Scientist: The target is an SGNH hydrolase-type esterase domain-containing protein from Fibrella: MKNFLIAVAFLLGTATASLAQKADFEPEIAAFEAQPAPAANSIVFVGSSSIRVWNGLTEAFPGKTVVQRGFGGSEMNDAIKYIGRIIAHDRPKQILLYEGDNDIGQSNASARDVYARFTTFFALARKMAPSATITFISIKPSVARKQFLATQAEANRLIKTYLSGQKNASYIDVYTPMLDAGGQPRAELFQADGLHMNAQGYDLWKQIIGPALK

The starting nanobody is: QVQLVESGGGLVQPGGSLRLSCAASGSISSSLRMGWYRQAPGKQRELVAHILIDGRTKYADSVKGRFTISRDNAKNTVYLQMNSLKPEDTAVYYCNEDPPAVVIFDGGGDEPVPSWGQGTQVTVSS

Structure prediction before any mutation:
């Protein structure tokens, strides 16, 4: 009886500690909601640090009303949690999602886990914004996460196949052009940490993403 | 998908030059890879050259130093400059586009496939 009670206490303590260590994105979302609502029919970029730290994103596409909704360290489930509030505030004609990189690289999620989470995101975003284009930006390869190349590619493939059956959806492949001829991440696109892109990496993303914007 | 039309083929003497053009019906600025392939009678189609979205190129060993691939995204055109032509370069030359980086879906379930042109004949003979 004493060993069983100790085991239960450990499980409860582990669960509590895990919840207490989860990133709290409420301050970032509340800050988005505190901004003036953008013009209707905006183009909203939702995602993790690659979106959050994209310097000049809102000016990168002349003639487009682009809204930056990145919150660093987020995973697909965080985008699921907050997409309804983002849509309600920003009222987009297009939603571009960049997530899944941290699911794989930080939390060791499988490609099927990322896929399942994406389909949940898509269904919710479609319900909340029936007329918006929903666009997935593929998970990028990176030097810091090169051990995950196969998992990233498989997640991207599954998501692309899912989107091929959906109306008013699109897919942007940033994965392939960020590999060198040997199939390794192009180091010149990244900062010293090998994870976050430098200006050259974002110039490549701008070139690829521009034709996809409504 | 974009349609591709090759031009610039013809009859040329050994040592001569030709410039092939591949005109696309739409934008190629987001195309991950544009390529030239060739097929001689009785042989399989082989890669001649490709050019990636970032401008990096690759050439078959048999054409290195003699052929140059380039792309002009503003004109939606890919070129193959062929110098020092040899009889063994005689083939039908095909332009190819890998699927573009951006894919738009309408619910039909179809994924884009690579686009191929109809080909242009290059004949090198004395």
């Amino acid at each position: 009886m004493k060993n069983f009670l100790i085991a239960v206490a450990f499980l409860l303590g582990t669960a509590t500690a895990s919840l207490a260590q989860k990133a709290d994105f409420e301050p970032e979302i509340a800050a988005f909601e505190a901004q003036p609502a953008p013009a209707a029919n905006s183009i909203v970029f939702v995602g993790s640090s690659s979106i959050r730290v994209w310097n000049g994103l809102t000016e990168a596409f002349p003639g487009k009303t682009v809204v930056q909704r990145g919150f660093g360290g987020s995973e697909m489930n965080d985008a699921i949690k907050y997409i309804g509030r983002i849509i309600a505030h920003d009222r987009p004609k297009q939603i571009l999602l960049y997530e899944g990189d941290n699911d794989i690289g930080q939390s060791n999620a499988s490609a099927r886990d990322v896929y399942a989470r994406f389909t949940t995101f898509f269904a919710l975003a479609r319900k909340m914004a029936p007329s918006a284009t929903i666009t997935f930006i593929s998970i990028k390869p990176s030097v810091a996460r090169k051990q995950f190349l196969a998992t990233q590619a498989e997640a991207n493939r599954l998501i692309k196949t899912y989107l091929s059956g959906q109306k008013n959806a699109s897919y942007i492949d940033v994965y392939t052009p960020m590999l060198d001829a040997g199939g390794q991440p192009r180091a010149e696109l990244f900062q010293a940490d090998g994870l976050h892109m430098n200006a050259q990496g974002y110039d490549l993303w701008k070139q690829i993403i521009g034709p996809a914007l409504k | 998908q974009v349609q591709l039309v090759e031009s610039g083929g013809g009859l040329v003497q050994p040592g001569g030059s030709l410039r092939l053009s591949c005109a696309a019906s739409g934008s190629i600025s987001s195309s991950l890879r544009m390529g030239w392939y060739r097929q001689a009678p009785g042989k399989q189609r082989e890669l001649v050259a490709h050019i990636l979205i970032d401008g990096r190129t690759k050439y078959a060993d048999s054409v290195k130093g003699r052929f140059t691939i380039s792309r002009d995204n503003a004109k939606n055109t890919v070129y193959l400059q062929m110098n020092s032509l040899k009889p063994e370069d005689t083939a039908v030359y095909y332009c190819n586009e890998d699927p573009p980086a951006v894919v738009i879906f309408d619910g039909g379930g179809d994924e884009p496939v690579p686009s191929w042109g109809q080909g242009t004949q290059v004949t090198v003979s004395s």

How does it sit?

Colleague: Structures and outcomes here are all computed, not measured, with each mutation judged by how a prediction rates the interface. Numbering is sequential along each chain, and every residue we mention from 160 upward is the target's.

CDR3 runs along the target's Ser164 to Asp173 stretch, making backbone hydrogen bonds. CDR1 rests against Thr176 and Pro177, while CDR2 reaches Gln207 and Arg186.

Scientist: The first trial is Gly107Leu in CDR3. The glycine bonds to target Gln166, backbone to backbone.

Colleague: It is predicted to impair binding. No reliable pose emerges, perhaps because the loop needs glycine's flexibility.

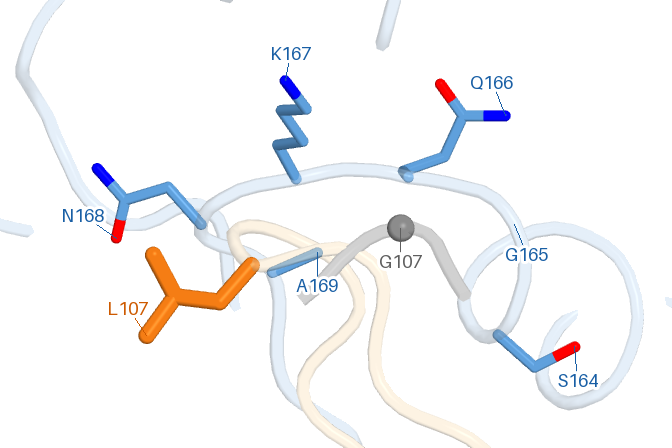
Gly107Leu overlaid on the earlier pose near target Gln166, with the old residue gray, the new orange and the target blue. Throughout, dashed lines are the polar contacts of just the one model drawn; the text goes by what most predictions agree on, which may be fewer bonds.

Scientist: What about Phe105Arg? That CDR3 ring lies against target Leu163, Ser164 and Ala169.

Colleague: The calculation disfavors it, and the placement becomes uncertain. A charged, flexible chain probably suits this largely nonpolar patch poorly.

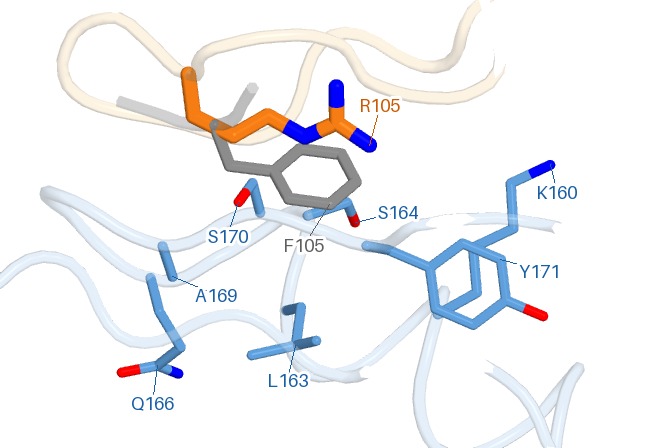
Phe105Arg by target Leu163, Ser164 and Ala169.

Scientist: Next is Arg56Tyr in CDR2. The arginine bonds to the backbone of target Leu179 and lies against Arg186.

Colleague: The predicted effect is strongly positive, so this becomes the working design. Tyrosine rests on Asp180 and Arg186, and the binder's Leu52, Asp54 and Lys58 gain contacts. Removing repulsion between two arginines likely helps.

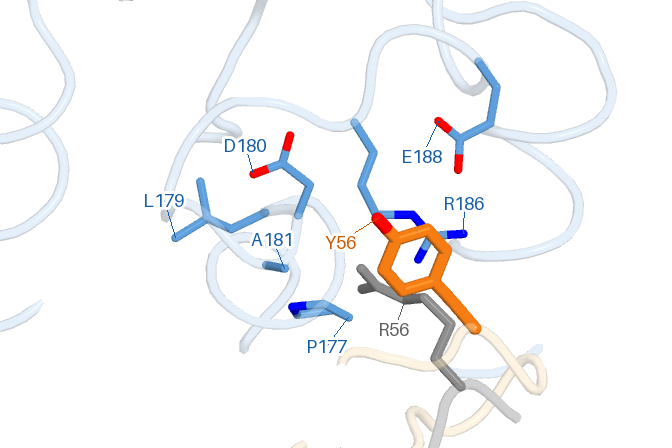
Arg56Tyr by target Leu179, Asp180 and Arg186.

Scientist: And Ser30Asn in CDR1, where serine now only grazes target Pro211?

Colleague: It is predicted to be neutral, and serine stays. Asparagine reaches Pro211, but that contact seems to matter little.

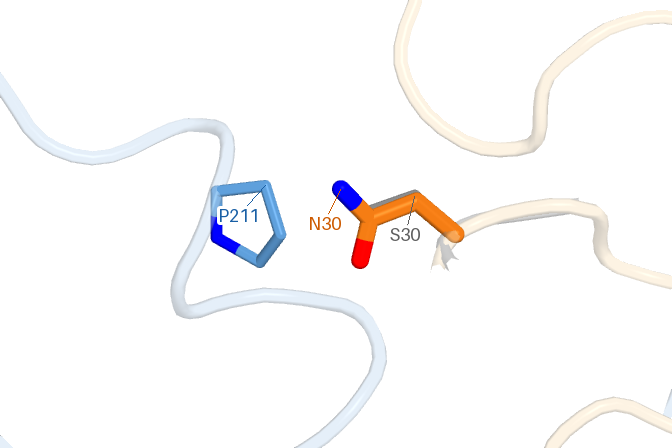
Ser30Asn by target Pro211.

Scientist: Take Phe105Arg + Gly107Ser. The ring now also touches target Tyr171, and the glycine still bonds to Gln166.

Colleague: The pair is predicted to be highly deleterious, with no dependable pose. Arg105 was already disfavored alone, so serine's share is unclear.

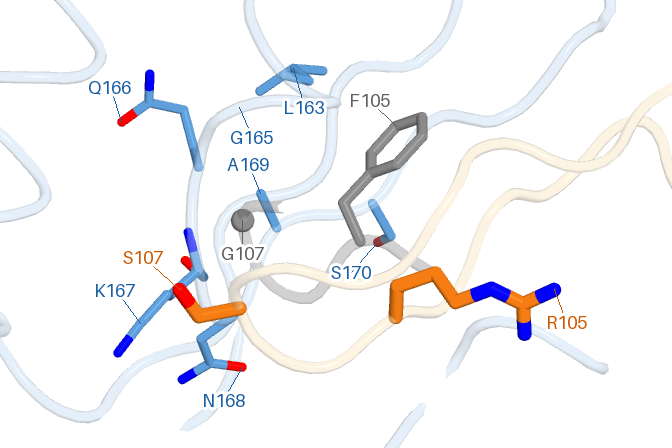
Phe105Arg + Gly107Ser overlaid on the earlier pose near target Leu163, Gln166 and Ala169.

Scientist: How about Leu32Tyr? This CDR1 leucine touches target Asp173, Thr176 and Pro177.

Colleague: The predicted effect is negative. Tyrosine loses Asp173, and hydrogen bonds from binder Ile53 to Gln207 and Glu111 to Thr161 disappear. The larger ring may displace the binder.

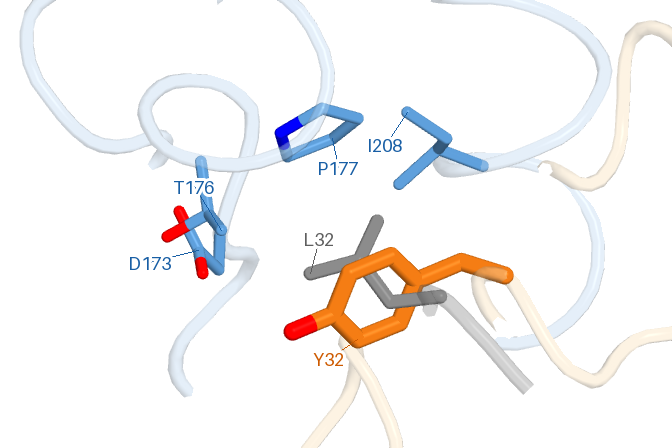
Leu32Tyr by target Asp173, Thr176 and Pro177.

Scientist: Then Leu32Phe + Tyr56Leu, changing that same leucine and the tyrosine on target Asp180 and Arg186?

Colleague: Together they are predicted to impair binding. Phe32 misses Asp173, Leu56 keeps only Arg186, and binder Leu52 and Ile53 lose contacts. Either mutation could be responsible.

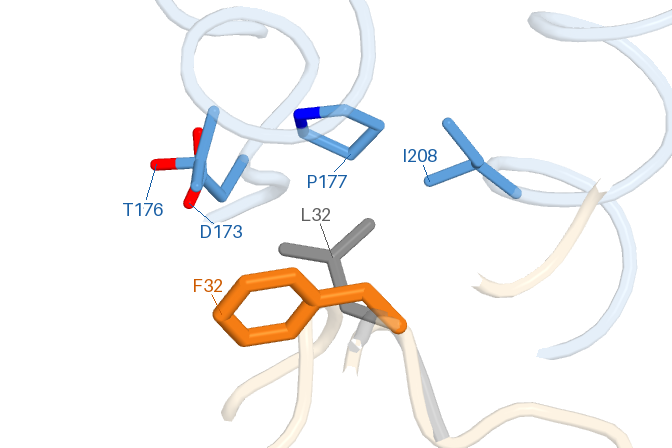
Leu32Phe by target Asp173, Thr176 and Pro177.

Scientist: Now Val102Leu + Gly107Tyr in CDR3. Valine touches target Ala212, and glycine bonds to Gln166.

Colleague: The calculation strongly disfavors this. Both contacts persist, and tyrosine adds Gly165 and Lys167, but backbone bonds from binder Phe105 to Asn168 and Gly109 to Ser164 vanish. The loop may be distorted, though neither mutation is isolated.

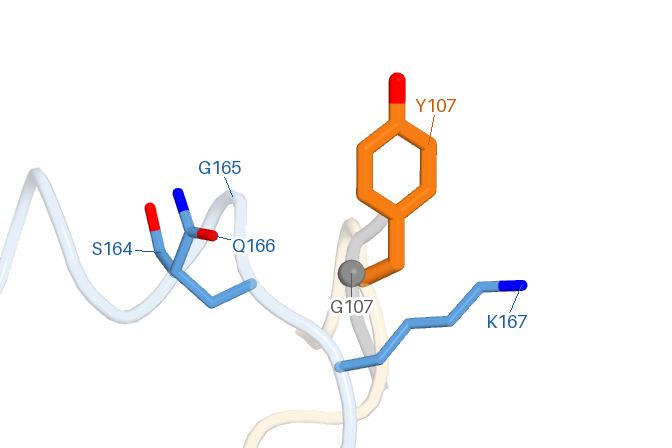
Gly107Tyr by target Gly165, Gln166 and Lys167.

Scientist: What does Phe105His do to the ring on target Leu163, Ser164, Ala169 and Tyr171?

Colleague: It is predicted to impair binding severely. Histidine keeps the backbone bonds but no longer rests against Ala169 or Tyr171. Its smaller, more polar ring probably covers the patch less well.

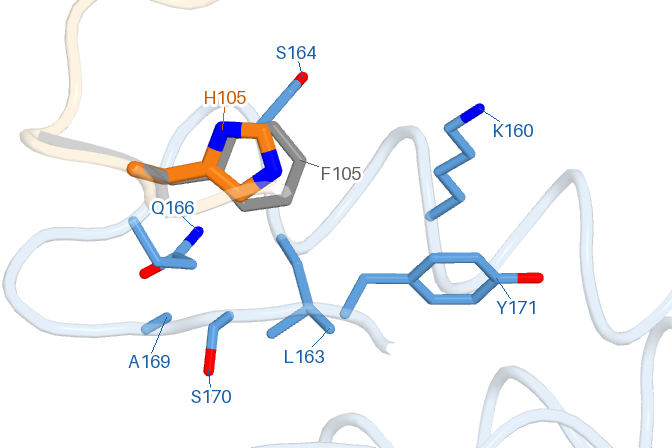
Phe105His by target Leu163, Ala169 and Tyr171.

Scientist: Consider Leu32Phe + Asp54Gln. Leucine sits by target Pro177, while the CDR2 aspartate touches Leu204 and forms a salt bridge with Arg186.

Colleague: The predicted effect is strongly negative, and no trustworthy pose remains. Glutamine cannot form that salt bridge, but the ring at 32 may contribute too.

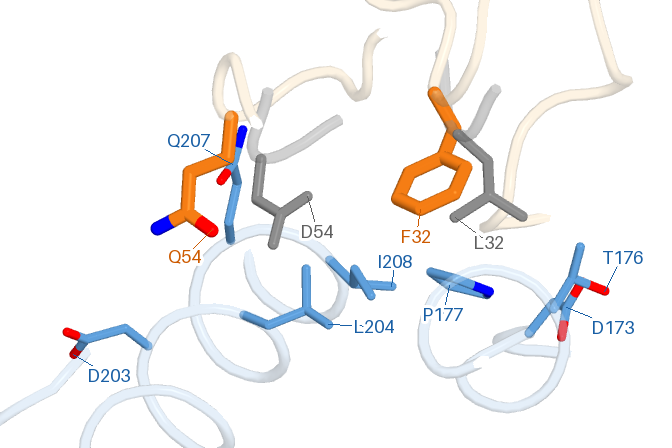
Leu32Phe + Asp54Gln by target Thr176, Pro177 and Leu204.

Scientist: And Leu52Gln + Ala101Pro? The CDR2 leucine touches target Pro177, and the CDR3 alanine makes a backbone bond with Asp173.

Colleague: These are predicted to improve binding, and both join the working design. Gln52 adds a hydrogen bond to Pro177's backbone. Pro101 keeps its bond and nestles against Asp173 and Ile208, possibly stiffening the loop. Binder Glu111 gains a salt bridge with Lys160, while Leu32 and Ile53 lose some contacts. The credit cannot be divided.

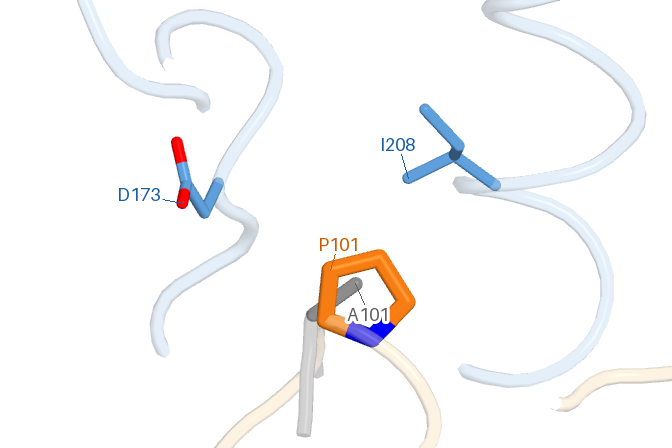
Ala101Pro by target Asp173 and Ile208.

Scientist: Next comes Phe105Tyr + Glu111Arg, changing the ring on target Leu163 and the CDR3 partner of Lys160.

Colleague: That combination is predicted to be deleterious. Tyrosine preserves the ring's contacts, whereas arginine puts a positive charge near Lys160. Repulsion replacing attraction is the likelier cause.

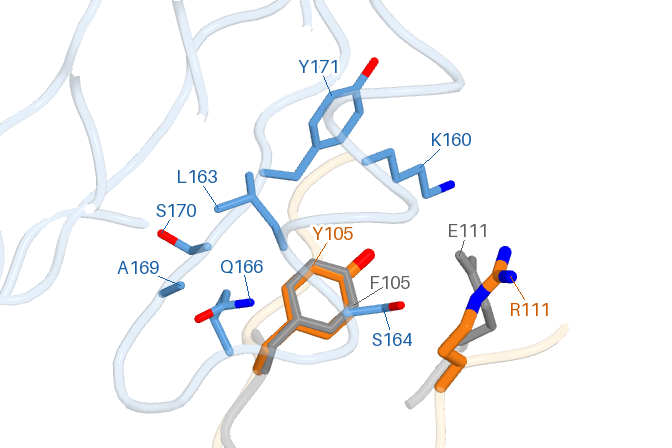
Phe105Tyr + Glu111Arg by target Lys160, Leu163 and Ala169.

Scientist: What about Phe105Met, on that same Leu163, Ser164 and Ala169 patch?

Colleague: It is disfavored by the calculation. Methionine loses the packing and keeps only the backbone bond to Ala169. Hydrophobicity alone seems insufficient without a flat ring.

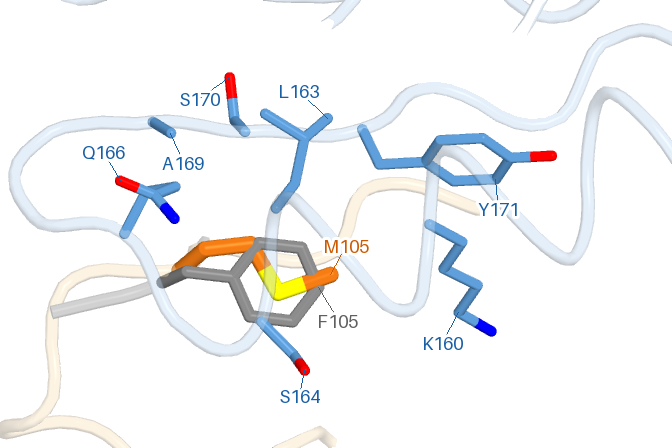
Phe105Met by target Leu163, Ser164 and Ala169.

Scientist: And Val103Ile? This CDR3 valine pairs its backbone with target Tyr171.

Colleague: Predicted binding is essentially unchanged, so valine remains. Isoleucine keeps the bond and reaches Lys160, suggesting the backbone matters more here than added bulk.

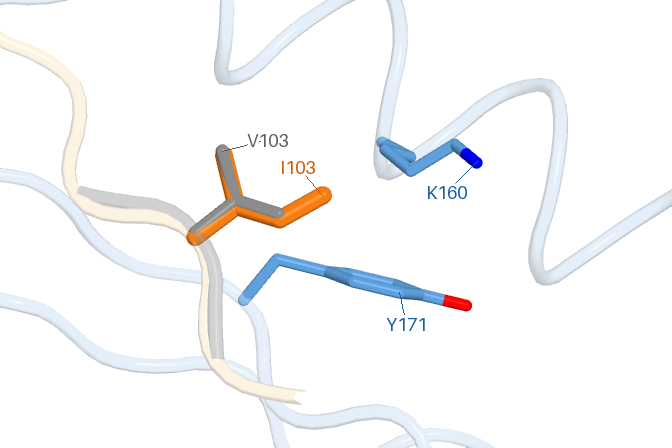
Val103Ile by target Lys160 and Tyr171.

Scientist: Take Ser30Arg + Pro101Trp. Serine brushes target Pro211, and proline sits against Asp173 and Ile208.

Colleague: The predicted effect is negative. Arginine reaches Pro211 and tryptophan touches Pro177 and Ile208, but binder Leu32 loses Pro177 and Glu111 loses its salt bridge. Tryptophan may crowd the site, though arginine's part is unknown.

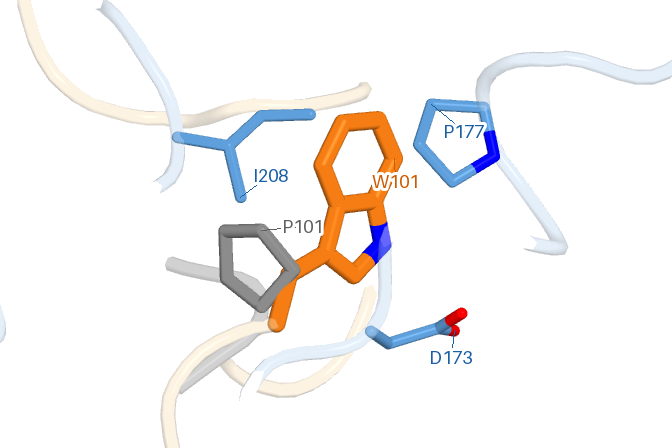
Pro101Trp by target Asp173, Pro177 and Ile208.

Scientist: How about Ser30Gly + Lys58Tyr? Serine skims target Pro211, and the CDR2 lysine touches Ala181.

Colleague: The pair is predicted to be beneficial and enters the working design. Glycine makes no steady contact, tyrosine rests on Ala181, and binder Leu32 picks up Thr176. The ring might cover Ala181 better, or glycine might relax CDR1, but the contacts don't settle it.

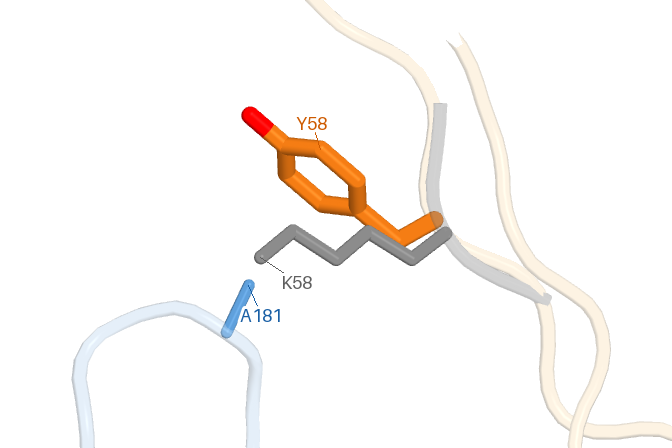
Lys58Tyr by target Ala181.

Scientist: And Phe105Tyr alone, at target Leu163, Ser164 and Ala169?

Colleague: It is predicted to be neutral, so phenylalanine stays. Tyrosine makes the same contacts, though binder Glu111 no longer packs against Lys160. This points to Glu111Arg as the trouble in their earlier pairing.

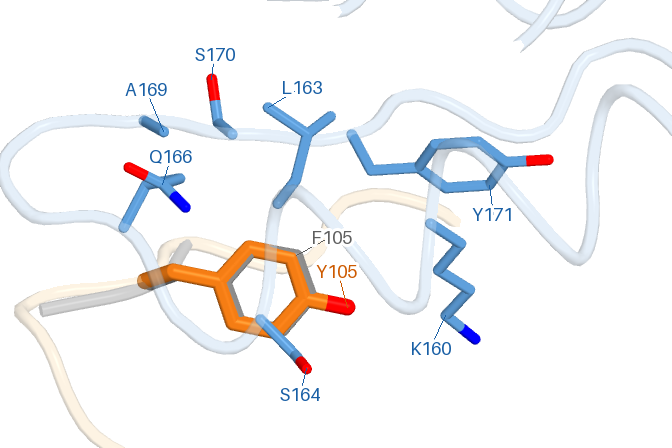
Phe105Tyr by target Leu163, Ser164 and Ala169.

Scientist: Which design comes out best overall?

Colleague: The one with Ser30Gly + Leu52Gln + Arg56Tyr + Lys58Tyr + Ala101Pro. It has a confidently modelled interface and is predicted to bind far better than the start: QVQLVESGGGLVQPGGSLRLSCAASGSISGSLRMGWYRQAPGKQRELVAHIQIDGYTYYADSVKGRFTISRDNAKNTVYLQMNSLKPEDTAVYYCNEDPPPVVIFDGGGDEPVPSWGQGTQVTVSS

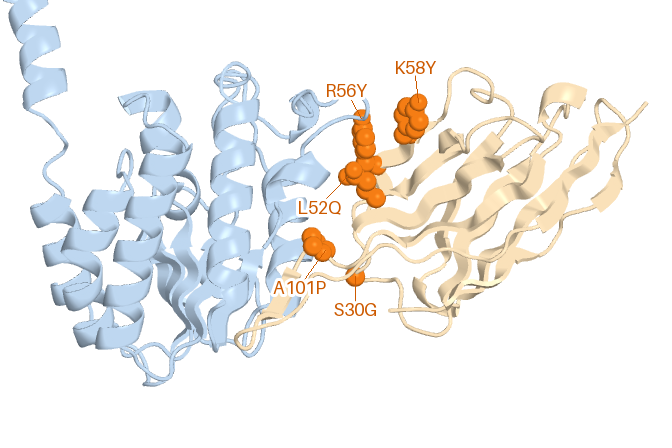
The final complex, with the target pale blue, the binder pale orange and the changed side chains as orange spheres.

Scientist: So what does this target want from a binder?

Colleague: The predictions favor a CDR3 whose backbone pairs with target Gln166 to Asp173, with phenylalanine or tyrosine at 105 covering Leu163 and Ala169, and glycine at 107. They favor tyrosine at 56 beside Arg186, leucine at 32 against Pro177 and, less certainly, acidic residues at 54 and 111 facing Arg186 and Lys160. Gln52 with Pro101, and Gly30 with Tyr58, are supported only as pairs.

They argue against positive charges next to Arg186 or Lys160, rings at 32, and arginine, histidine or methionine at 105. Bulk at 107, and possibly at 101, is also best avoided.